# A nanobody interface on phosphoglycerate kinase

The surface of phosphoglycerate kinase covered by this nanobody consists mostly of loops, where glycine-rich stretches and hydrophobic side chains lie among acidic residues and lysines. All structures and binding effects described here come from computation, and none is measured in a laboratory.

Target sequence: MEKELKYLAEAIDNPLKPLCAILGGSKISGKIDVIQNLMVKADSILIGGGMMFTFYKALGYNIGNSLLEEDKVELAKEILEKAKSSGKKLLLPTDVVYGSKFDNSAETKIFKADSLPPEYNDWMGMDIGPDSIKTFSDEILNSKTIIWNGPMGVFEMDNFAKGTFEVAKALASATDNGAITIIGGGDSASAIAKAGLEEKVSHVSTGGGASLEFLEGKKLPGVEALTEV

Starting nanobody (VHH, 113 residues): EVQLVESGGGVVQPGGSLRLSCVASRIDFSNILFAWYRQTPGNQRDWLATIMKDGKTSYADSVKGRFTVSRDNAKNTVYLQMNSLRPEDTALYYCRDGMSEYWGQGTLVTVSS

Backbone model:
Amino acid sequence: MEKELKYLAEAIDNPLKPLCAILGGSKISGKIDVIQNLMVKADSILIGGGMMFTFYKALGYNIGNSLLEEDKVELAKEILEKAKSSGKKLLLPTDVVYGSKFDNSAETKIFKADSLPPEYNDWMGMDIGPDSIKTFSDEILNSKTIIWNGPMGVFEMDNFAKGTFEVAKALASATDNGAITIIGGGDSASAIAKAGLEEKVSHVSTGGGASLEFLEGKKLPGVEALTEV
Amino acid sequence: EVQLVESGGGVVQPGGSLRLSCVASRIDFSNILFAWYRQTPGNQRDWLATIMKDGKTSYADSVKGRFTVSRDNAKNTVYLQMNSLRPEDTALYYCRDGMSEYWGQGTLVTVSS
């Protein structure tokens, strides 16, 4: 128990490099402190899930009827500029699975993130596309420490689950190759479990809070006492 | 912060009906899609039904024809009318504003004789 807590704290505070952080889910507003900490600590940051559309809007892309945190578009722009100026590798998906409606049986099409045709303005982006899966998987497999928080798409729908499950499989492969893989957040933990990969990654935090505190750069009292020695 | 509170669950016999409610607060309700999900023990959450901001609806095959989703924008409430209930509909039911990351308590539906 205490050895595992110390191992996790060291993996986050003094990670084996390269450190790759994967952030998904619907909203930037819930992850501001995490993103700011990872801009300092991570070698690469991969963005997926519904929050990617707020970044796309900041870049001036047409996002159709996709989820949007309108009041966070300026913050997304600042994050992109900071990543560029600091030399941090912040990767957005380059292609997106669009659905005609929020429904597992929706008609789907894959478009490049910057090239949604106007006739699809009523469609919504619901998963990362196959080119993005390959790019994210390659980054994961080239990293020594990977932290994952939040799904890549609407993984409760089979038609929009591939991005999330392919990332989970890449994490399992990276772990098999000796990388440290840390899964945080309820939805990421659910996705790993649904894929049957809980035993194939280094750590799954179902409690969210302590894992999120590590990602935010906060130190837990018990962990600090262990690391001083 | 957005709050979605599910209610209306209970115990019913096979063939029975229930109406679930999802009351939303602190949200621009009329401009948001909503979806219902359910979770059975040992399984992941399944999508059931969606209602778009314009009122268009869609359903998973497992519930099509038996469940009806509706919304009342004046009451900031989403409903799930469940008819012809079966034992396999026993689950914890959740309402979400599309892709919310966190799951609340849900409302329990038990279908047993």

Numbering runs sequentially along each chain and follows no antibody scheme. Each mutant is made from the best design so far, called the parent, and compared with it.

## CDR2 and CDR3 against the target loops

With Y59H, the complex is predicted to be more tightly bound. This CDR2 position only grazes target D103, as either tyrosine or histidine, and binder L33 loses its contact with target M124. The contacts do not explain the gain. H59 is carried forward.

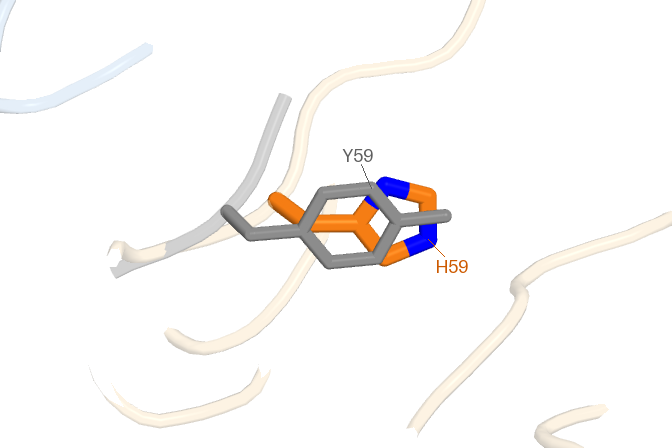
Y59H, with the old side chain gray and the new one orange; target residues, blue in the close-ups, are too distant to be drawn here. Throughout, dashed lines are the polar contacts of just the one model drawn; the discussion ignores those that don't recur across predictions.

M99L is a computed step back from the parent. In the parent, this CDR3 methionine lies against target S26, K27, L67 and E69. Leucine keeps only S26 and L67, although binder L33 regains target M124. The shorter, branched side chain probably cannot reach across as much of the surface, and the parent keeps methionine.

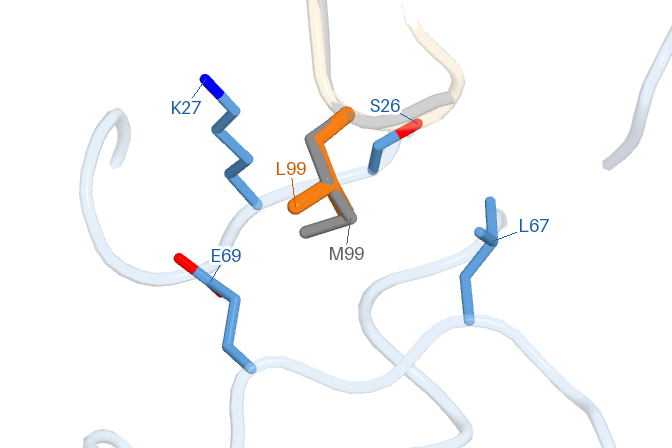
M99L beside target S26, K27, L67 and E69.

With S58N, the binder is predicted to hold the target far less tightly. S58, in CDR2, rests against target D103 and hydrogen-bonds to it, whereas the mutant cannot be placed reliably on the target. Asparagine can also donate a hydrogen bond, so its greater size or different geometry may be the difficulty. S58 stays.

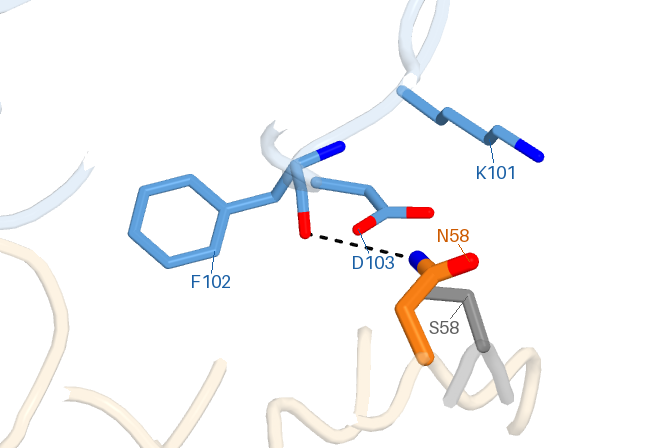
S58N with target K101, F102 and D103.

## CDR1 and CDR3 around the hydrophobic patch

With L33Y+R96F+E101Q, the modelled complex is much more loosely bound. In the parent, CDR1 residue L33 touches target L67 and F102. In CDR3, R96 forms salt bridges with target E156 and D187, while E101 lies against target G25 and hydrogen-bonds to the backbone of S26 and K27. The mutant has no dependable binding geometry. Losing the salt bridges is a plausible cost, but this combination cannot separate the mutations, and all are dropped.

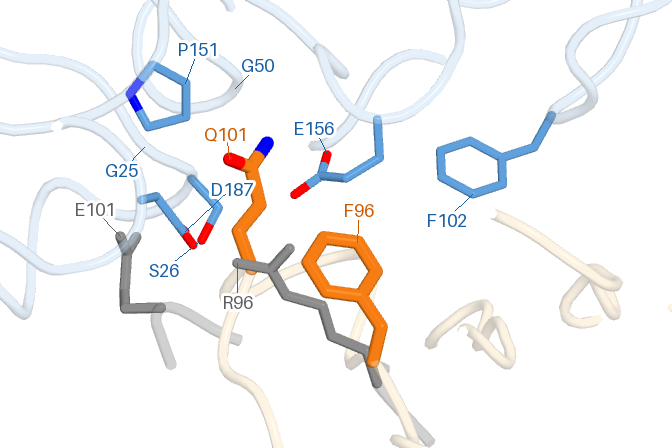
E101Q and R96F among target G25, S26, G50, F102, P151, E156 and D187.

M99W is a predicted improvement on the parent. Where methionine lies along target S26, K27, L67 and E69, tryptophan keeps L67 and settles against G49, G50, F102, M126, G153 and V154. Glycines leave backbone exposed for a flat ring to rest on, and the hydrophobic residues around them probably help bury the indole.

Binder L33 also regains target M124. The gain comes even though binder E101 loses its hydrogen bond to the target S26 backbone and now sits near the like charge of target D187. W99 joins the parent.

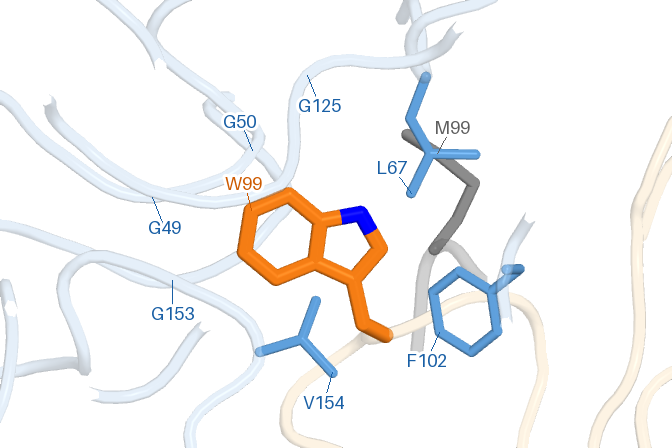
M99W, with the old binder laid onto the new pose, beside target G49, G50, L67, F102, G125, G153 and V154.

With L33P+G98R, the binder is expected to bind far less tightly. The parent's L33 covers target F102 and M124, and G98 in CDR3 just brushes target L67 and F102. No trustworthy placement emerges for the mutant. Proline restricts the backbone and arginine needs much more room than glycine, so either could disturb the fit around F102. Neither is kept.

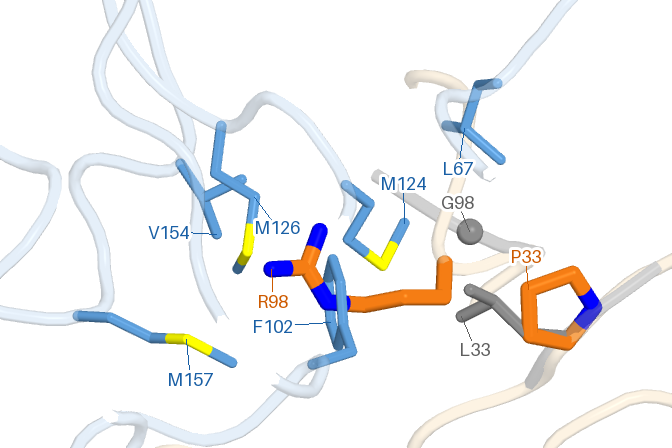
G98R and L33P, with the mutant laid onto the parent's pose, near target L67, F102, M124, M126, V154 and M157.

With A35W+E101Y, the computed complex is much looser. Binder A35, in CDR1, lightly touches target F102. Binder E101 lies against target G25, P151 and D187 and forms a salt bridge with target K31. Where the mutant would sit is uncertain. Tyrosine removes the like-charge pairing with D187 but also the salt bridge, and tryptophan may crowd F102. Either could contribute, and the parent is unchanged.

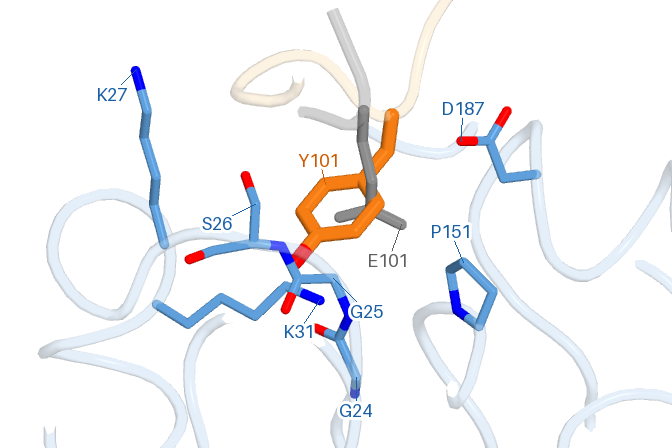
E101Y, with the mutant laid onto the parent's pose, near target G24, G25, S26, K27, K31, P151 and D187.

## The CDR2 rim and the CDR3 core

M52E comes out ahead of the parent in the prediction. This CDR2 methionine skims target N65, F102 and M124, and glutamate adds a similarly faint contact with target K101. An acid may suit the neighbourhood of that lysine, although no salt bridge appears. Elsewhere, binder Q44 moves its hydrogen bond from target K194 to S190, and binder S58 loses its hydrogen bond to target D103. These shifts offer no clear explanation. E52 is carried forward.

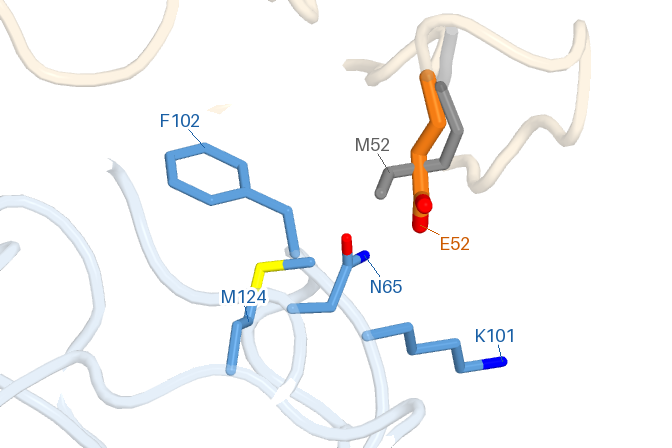
M52E beside target N65, K101, F102 and M124.

With E52K+R96N, the binder's predicted grip is far weaker. K52 retains only a glancing contact with target N65. N96 has no stable partner, so the arginine's salt bridges to target E156 and D187 are gone. Binder framework residue R45 pairs with D187 instead, apparently without making up the difference. The cost cannot be divided between the mutations, and both are discarded.

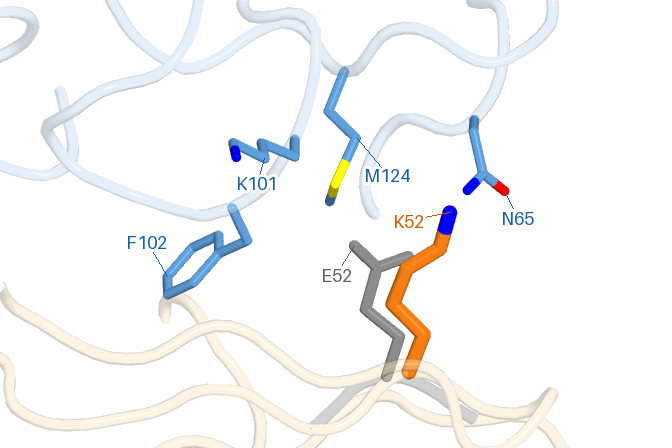
E52K with target N65, K101, F102 and M124.

With W99S, the complex is predicted to be much more loosely bound. In this parent the tryptophan spreads over target G49, G50, F53, F102, G153 and V154, while the serine mutant finds no well-defined position. A small polar side chain presumably leaves that surface uncovered. Along with the leucine and methionine results, this suggests that position 99 rewards reach and broad hydrophobic contact. W99 stays.

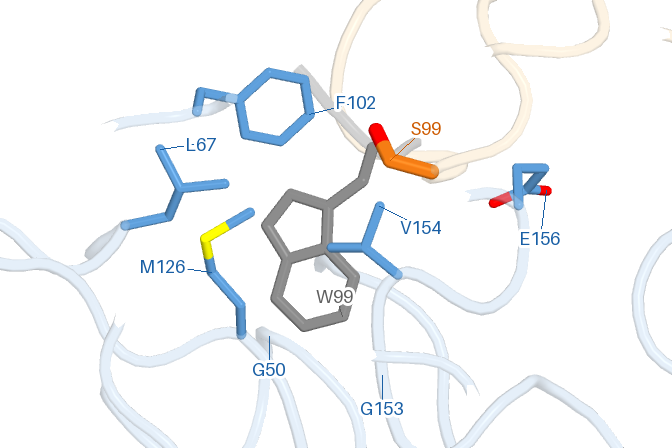
W99S among target G50, L67, F102, M126, G153, V154 and E156.

R96E is a computed regression from the parent. The salt bridges to target E156 and D187 disappear, and glutamate makes no lasting contact of its own, as might be expected of an acid facing other acids. Binder R45 again pairs with target D187, which may soften the loss. The mutation is not kept.

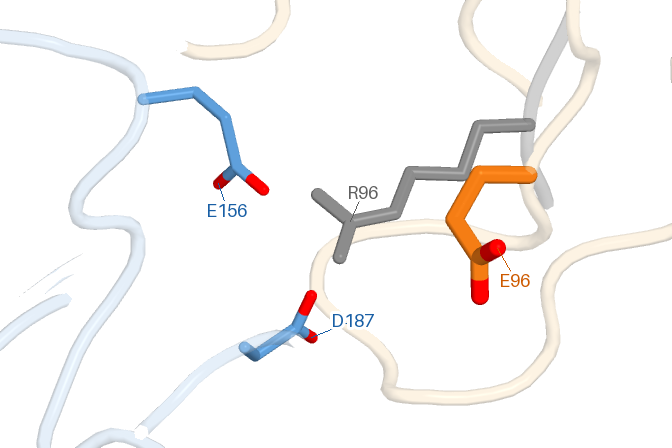
R96E opposite target E156 and D187.

With R96F alone, the binder is modelled as binding far less tightly. Phenylalanine cannot replace the salt bridges to target E156 and D187, and the mutant has no reliable docked arrangement. Every replacement tried here removes the positive charge, which is the likely common problem. The contacts do not establish why phenylalanine fares worse than glutamate. The parent retains R96.

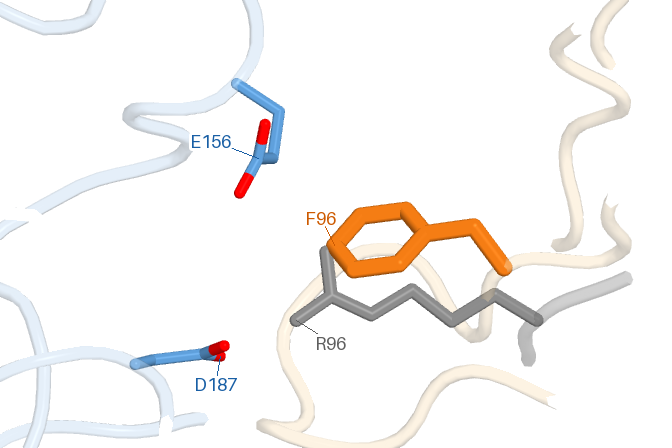
R96F opposite target E156 and D187.

## The CDR1 face

With N31K+I32Y, the modelled complex is more tightly bound. Neither original CDR1 residue has a consistent contact with the target. Binder Y32 now rests on target L67, and binder K31 comes just within reach of target E70. Binder K53 also gains a hydrogen bond to target N65. Aromatic packing and a favorable charge nearby may both extend the interface, but neither mutation is tested alone. Both enter the parent.

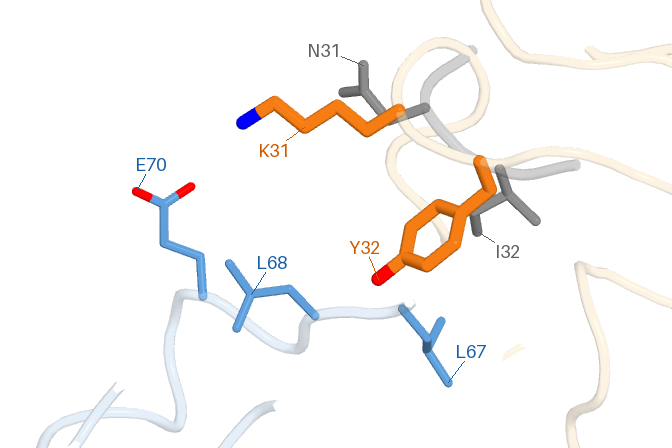
I32Y and N31K near target L67, L68 and E70.

A35K is a large predicted regression. The parent's alanine sits against target F102, and the lysine mutant cannot be positioned with confidence. A long, charged side chain probably fits poorly against that ring. Limited space would also agree with the earlier mutant containing A35W, although that one carries another mutation too. A35 stays.

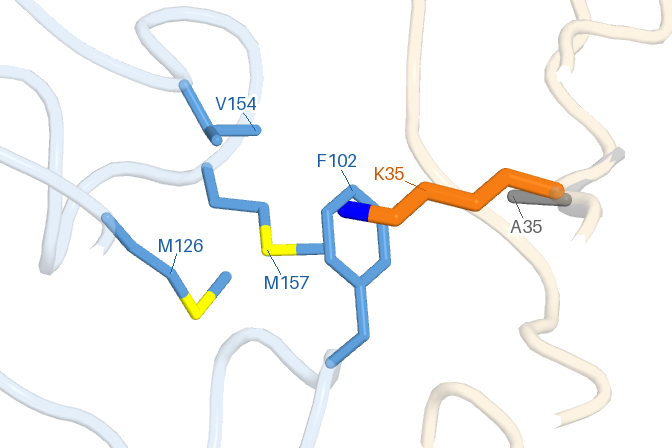
A35K, with the mutant laid onto the parent's pose, beside target F102, M126, V154 and M157.

## The polar edges of CDR3 and CDR2

With D97A, the binder is expected to hold the target much less tightly. D97, in CDR3, forms a salt bridge with target K27 that alanine cannot make, and the mutant's placement is unresolved. The charge pair probably helps anchor the loop, though the aspartate could also support the loop's own shape. D97 is retained.

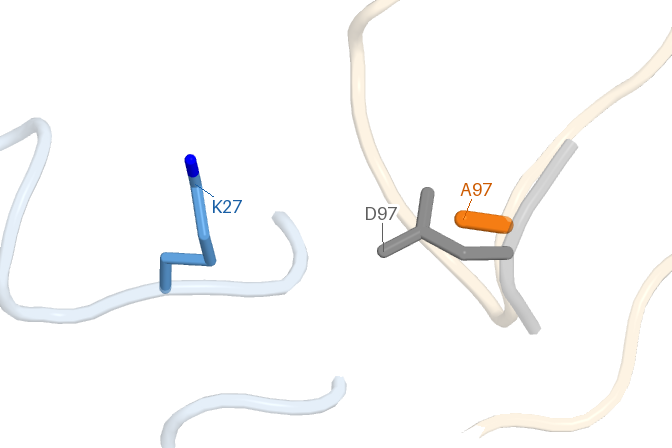
D97A beside target K27.

With E52D+S100T, the complex is computed to be far looser. In CDR2, the shorter aspartate loses the light contacts that E52 makes with target N65, K101, F102 and M124. In CDR3, binder S100 grazes target S26 and K27, whereas threonine sits more firmly against S26 alone. These modest changes do not readily explain so large a loss, and neither mutation is kept.

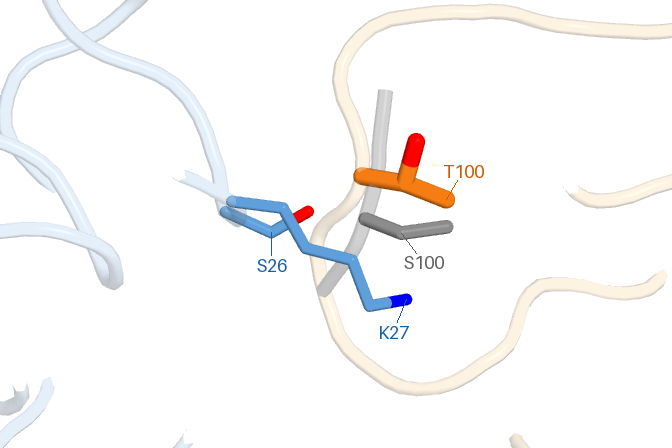
Binder mutation S100T beside target S26 and K27.

T50A+K56R+T57L, all in CDR2, is a predicted improvement on the parent. A50 still lies against target F102 but gives up threonine's hydrogen bond to that residue's backbone. Where K56 has no steady partner, R56 hydrogen-bonds to the backbone of target S100 and D122 and lies along target K101. Position 57 makes no persistent contact before or after.

Binder E52 also takes over from K53 in hydrogen-bonding to target N65, and binder W99 loses touch with target F53. Arginine's ability to span backbone carbonyls is a plausible source of the gain, but no mutant isolates it. All three mutations are carried forward.

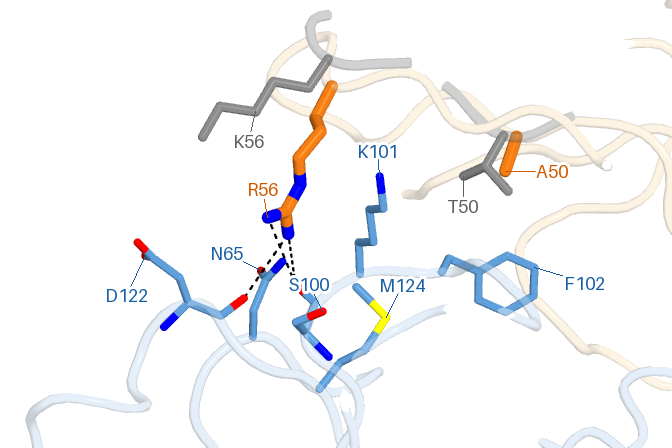
K56R and T50A with target N65, S100, K101, F102, D122 and M124.

## The whole interface

The best design carries N31K+I32Y+T50A+M52E+K56R+T57L+Y59H+M99W. It is predicted to bind far better than the starting nanobody, and its interface is modelled with confidence.

Final sequence: EVQLVESGGGVVQPGGSLRLSCVASRIDFSKYLFAWYRQTPGNQRDWLAAIEKDGRLSHADSVKGRFTVSRDNAKNTVYLQMNSLRPEDTALYYCRDGWSEYWGQGTLVTVSS

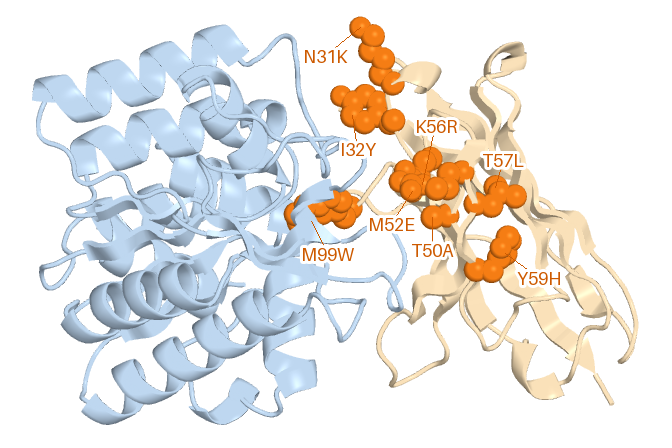
The final complex, with the target pale blue, the binder pale orange and the side chains that differ from the start shown as orange spheres.

The predictions favor a binder that covers the target's hydrophobic patch and matches the charges around it. At binder position 99 they prefer a large, flat aromatic side chain, spread over target G49, G50, F102, M126, G153 and V154. Binder L33, A35, W47 and A50 complete the packing around target F102, and Y32 extends the interface to target K27 and L67.

In CDR3, the favored charges are an arginine at 96, facing target E156 and D187, and an acid at 97, facing target K27. Binder E101 pairs with target K31, although its contribution is never isolated. Along CDR2, the predictions favor a small serine at 58 beside target D103, glutamate at 52 near target N65 and, as part of a combination, arginine at 56 reaching the target backbone.

The clearest changes to avoid are removing the charge at binder position 96 or 97, shrinking the side chain at 99, and putting lysine at 35 or asparagine at 58. Combinations that replace L33 or add bulk at 35 or 98 are also predicted to weaken binding greatly, as is the seemingly conservative E52D+S100T.